User: The target is a COQ10 START domain-containing protein (coenzyme Q-binding) from Gammaproteobacteria: MKIKKEVIILEDINKVFKIINTVENYKNFVPYCNDSFITENSDGTIKGTLKFNLKGFDVTFTTNNSSKHNENINMVLSEGPFKNLEGSFDFKQIKDSTNINFTLDYSVTNPLIDTILDKSMQKIANILIEALINECKR

The starting nanobody is: QVQLQESGGGLVQAGGSLRLSCAASGNTYGLFIMGWYRQAPGKEREFVAAINWDGDTAYADSVKGRFTISRDNAKNTVYLQMNSLKPEDTAVYYCASHFGKYWGQGTQVTVSS

Where does it sit?

Expert: It covers the target's helical stretch from I113 to I124, the strand and loop residues from N53 to V59, and a loop carrying P81 and F82. Numbering runs sequentially along each chain, without an antibody scheme. Every structure and effect here comes from computed prediction rather than measurement.

User: What happens with T28V, N52Y, D54Y and T57D in the nanobody?

Expert: N52 touches target I116 and hydrogen-bonds to S120, while D54 forms salt bridges with target K55 and K123. T28 and T57 only graze target D58 and I116, respectively. This candidate ranks far worse, with no reliable pose. Losing the polar contacts may matter, but the four substitutions cannot be separated.

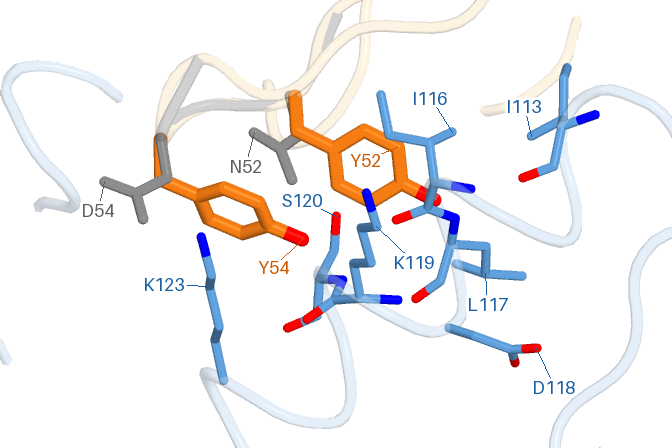
N52Y and D54Y are overlaid on the starting pose near target I116, S120 and K123, with old side chains gray, new ones orange and target residues blue. Throughout, dashed lines are the polar contacts of just the one model drawn; a bond that most other predictions lack is treated as absent in the text.

User: How about L31G?

Expert: L31, in CDR1, rests against target F57. The substitution is expected to help, and this design becomes the template, the running best that later candidates modify and are compared with. G31 hardly reaches F57, binder I33 gains target I116, and binder F32 loses target P81. Glycine may let the loop settle more comfortably.

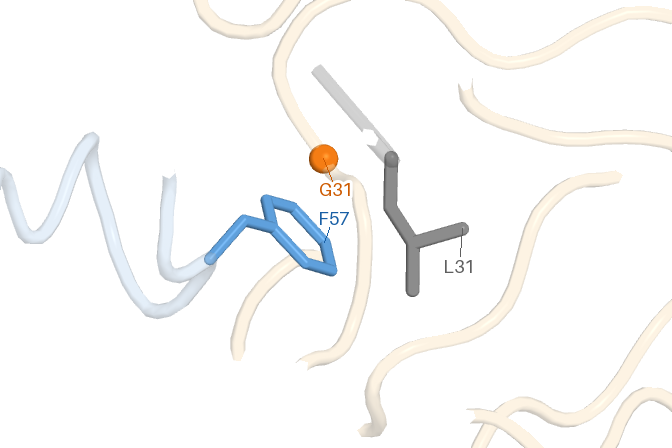
L31G is shown beside target F57.

User: And T28R with W53F?

Expert: T28 brushes target D58, and W53 in CDR2 lies against target L54, K55 and K123. The pair ranks worse. R28 makes only glancing contacts, and F53 keeps target L54 but trades the lysines for S120. The smaller ring may fill this space less well in the current template, though neither change is isolated.

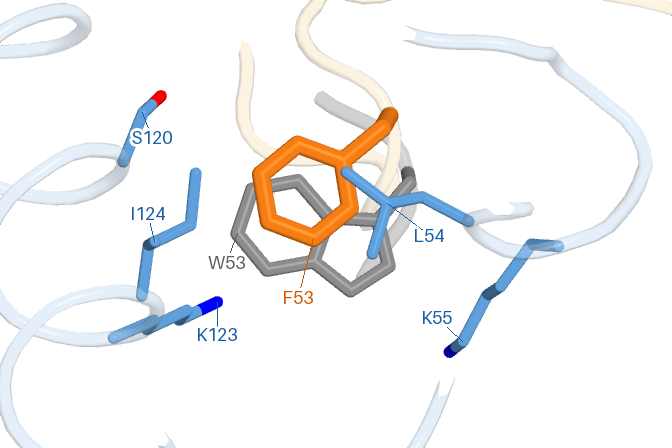
W53F is shown among target L54, K55, S120, K123 and I124.

User: What does D54E do?

Expert: D54 pairs with both target lysines, K55 and K123. Glutamate here is expected to hurt. It keeps the K123 salt bridge but loses K55, suggesting that reach matters as well as charge: the shorter aspartate seems placed to serve both.

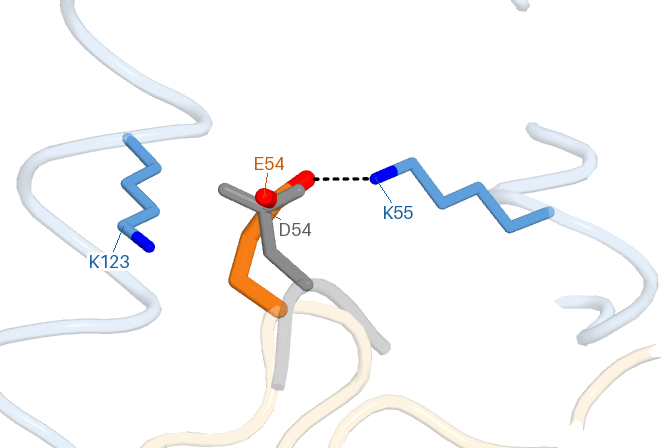
D54E is shown with target K55 and K123.

User: What about F32S and T57W?

Expert: F32 occupies a largely hydrophobic patch of target L54, V59, F82, S120, M121 and I124, while T57 skims target I116. The candidate ranks far worse and has no dependable placement. A polar serine may suit that patch poorly, or the tryptophan may be too bulky.

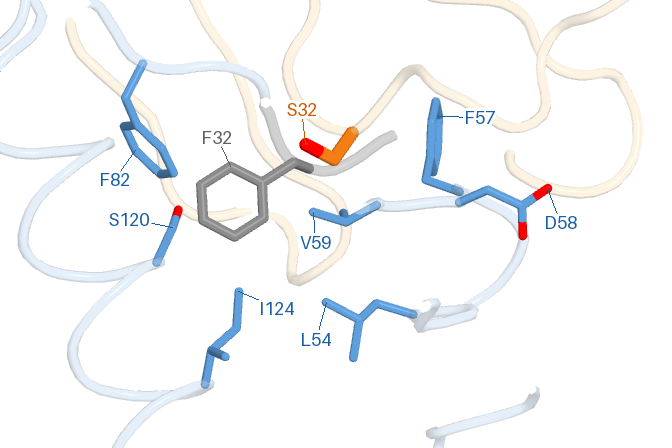
F32S is shown near target L54, V59, F82 and I124.

User: Suppose D54N is combined with F99Y?

Expert: D54 holds the two target lysines, and F99 in CDR3 contacts target P81, F82, I113 and L117. Together the substitutions are expected to hurt badly, and the pose becomes uncertain. Asparagine removes a charge, while tyrosine brings a hydroxyl to a nonpolar surface; either could be responsible.

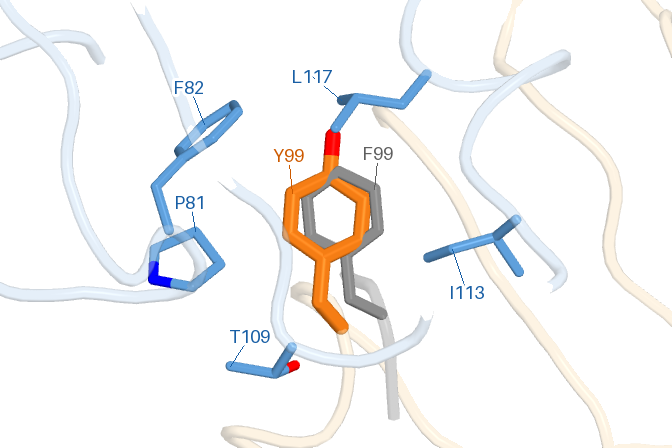
F99Y is shown near target P81, F82, I113 and L117.

User: How do F32V, M34V, W53F and F99L fare?

Expert: F32 fills its hydrophobic patch, and M34 has no consistent target contact. W53 touches target L54, K55 and K123, and F99 spans target P81, F82, I113 and L117. This candidate ranks better, so all four enter the template.

V32 touches target V59 and S120, V34 reaches target F57, and F53 nestles among target L54, F57, S120, K123 and I124. L99 retains only light contacts, while binder T28 now hydrogen-bonds to target D58. Smaller nonpolar side chains may let the loops reseat together, which could explain why W53F fares differently in this company. No single substitution can take the credit.

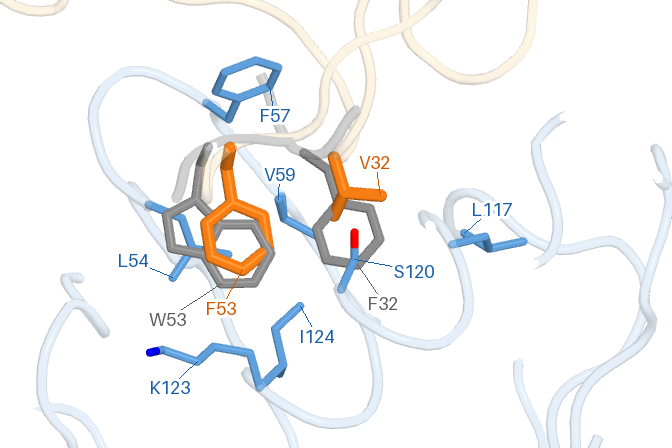
F32V and W53F are shown with target L54, F57, V59, S120 and I124.

User: What about G31A, D54N, D56L and L99R?

Expert: G31 now makes a backbone hydrogen bond with target D58, and D54 still bridges the lysines. D56 lies against target I116 and K119, and L99 grazes target P81 and I113. The set ranks far worse, yielding no trustworthy pose. Removing two acids and adding an arginine plausibly suits this lysine-rich site poorly.

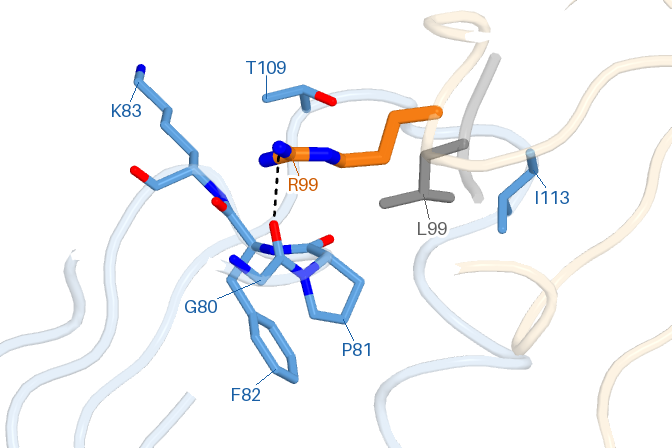
L99R is shown near target P81, F82, K83 and I113.

User: And F53I alone?

Expert: F53 contacts target L54, F57, S120, K123 and I124. Isoleucine is expected to hurt greatly, leaving the nanobody without a clear placement. Since tryptophan and phenylalanine both support a pose, the position probably needs a flat aromatic ring rather than hydrophobicity alone.

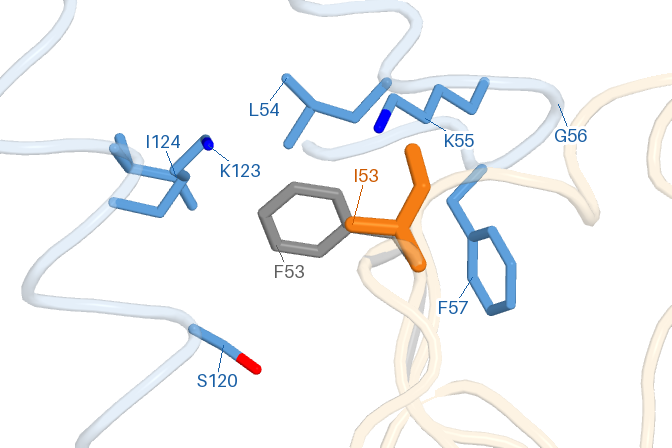
F53I is overlaid on the template's pose among target L54, F57, K123 and I124.

User: What comes of D56S with H98V?

Expert: D56 touches target I116 and K119, and H98 in CDR3 leans on target P81. The pair ranks far below the template, and no firm pose emerges. Losing an acid beside K119 is one possible cause, but the valine may contribute too.

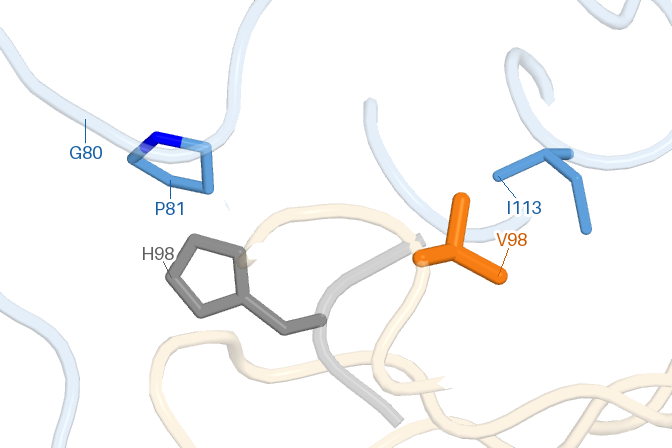
H98V is shown near target G80, P81 and I113.

User: How about G31S and D54G?

Expert: G31 bonds to the backbone of target D58, and D54 pairs with target K55 and K123. This candidate ranks far worse, with its position unresolved. Glycine at 54 cannot form salt bridges, and serine at 31 may disturb the close backbone approach.

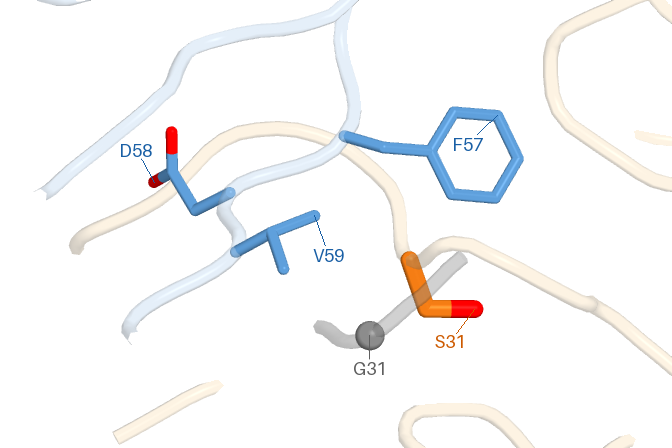
G31S is overlaid on the template's pose beside target F57, D58 and V59.

User: What do Y29L, I33W, D54R and L99F do?

Expert: Y29 touches target F57 and forms backbone hydrogen bonds with G56 and D58. I33 rests on target I116 and L117, D54 bridges the lysines, and L99 lightly meets target P81 and I113. The combination is expected to hurt severely and gives no credible pose. Arginine could repel the lysines, and tryptophan could crowd the helix.

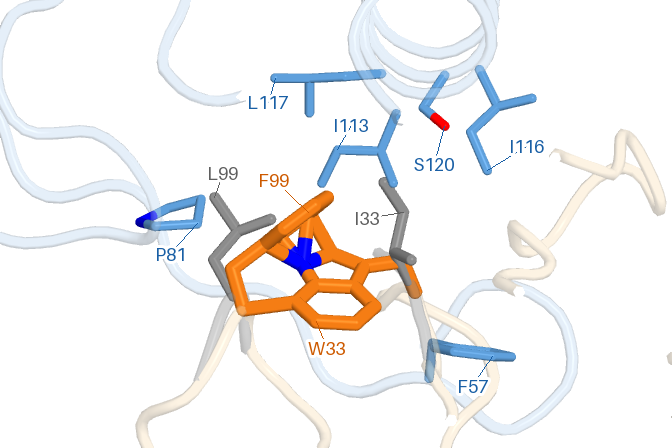
L99F and I33W are overlaid on the template's pose near target P81, I113, I116 and L117.

User: And N27L, Y29N, G31L and D54Q?

Expert: N27 skims target G56, Y29 and G31 bond to the target backbone at G56 and D58, and D54 holds its salt bridges. The candidate ranks far worse, without a settled pose. Lost charge or a disturbed CDR1 could explain it, although leucine at 31 is compatible with the starting pose.

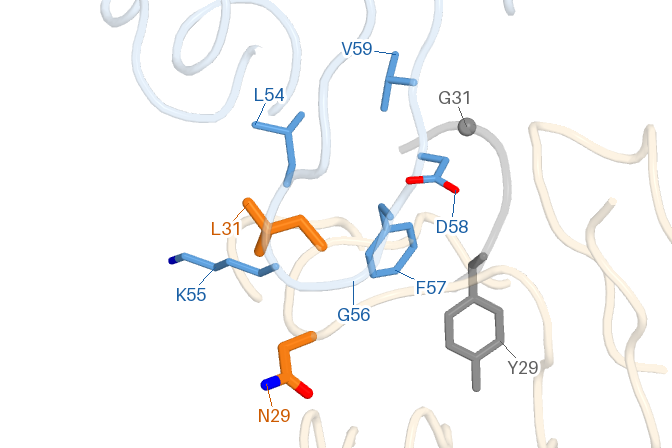
G31L and Y29N are overlaid on the template's pose near target G56, F57 and D58.

User: What about T28R with H98D?

Expert: T28 touches target G56 and hydrogen-bonds to D58, while H98 contacts target P81. The pair ranks better, and both join the template. R28 forms a salt bridge with target D58, and D98 stays against P81. Unlike in the earlier T28R candidate, position 28 already engages D58, which may position the arginine well. The contacts do not reveal what D98 contributes.

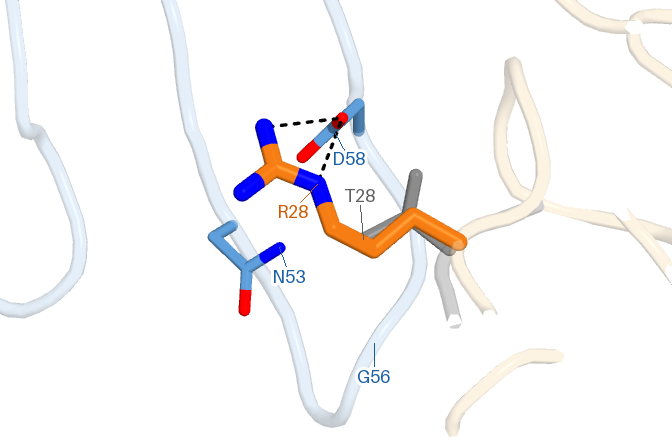
T28R is shown with target N53, G56 and D58.

User: What happens with I33H?

Expert: I33 lies on target I116 and L117. Histidine ranks far worse. It touches target I113 and I116 but loses L117, and binder D56 loses a salt bridge to target K119. A polar ring probably fits this hydrophobic helix face poorly.

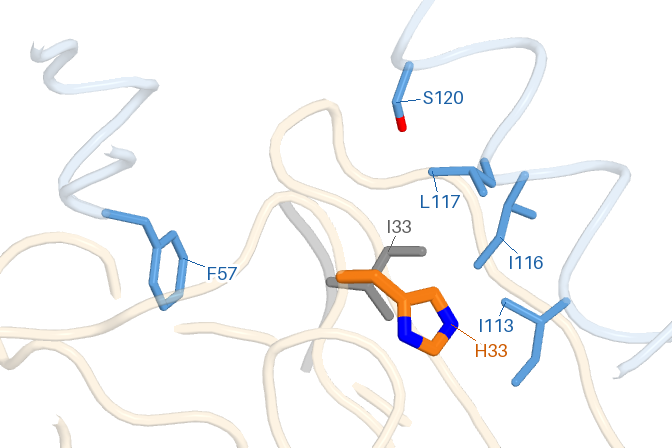
I33H is shown near target I113, I116 and L117.

User: Which design is best overall?

Expert: The template carrying T28R, L31G, F32V, M34V, W53F, H98D and F99L ranks far better than the start and has a confidently predicted interface.

Its sequence is: QVQLQESGGGLVQAGGSLRLSCAASGNRYGGVIVGWYRQAPGKEREFVAAINFDGDTAYADSVKGRFTISRDNAKNTVYLQMNSLKPEDTAVYYCASDLGKYWGQGTQVTVSS

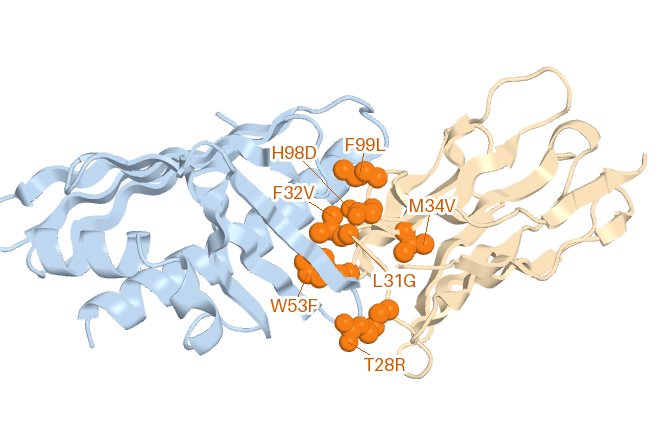
The final complex shows the target in pale blue and the binder in pale orange, with side chains that differ from the start as orange spheres.

User: What does this target want from a binder?

Expert: The predictions favor a nonpolar center bordered by matched charges. Binder position 53 needs an aromatic ring against target L54, F57 and I124, and isoleucine at 33 suits target I116 and L117. Valines at 32 and 34 and leucine at 99 are favored as a group with F53. Glycine at 31 suits a CDR1 that pairs with the target backbone around D58.

Around that center, the predictions favor binder D54 between target K55 and K123, D56 beside target K119, N52 bonding to target S120, and R28 facing target D58, though R28's gain is shared with D98. They argue against isoleucine at 53, histidine at 33 and lengthening D54. Every candidate that removes the charge at 54 also ranks far worse, though always with other substitutions present.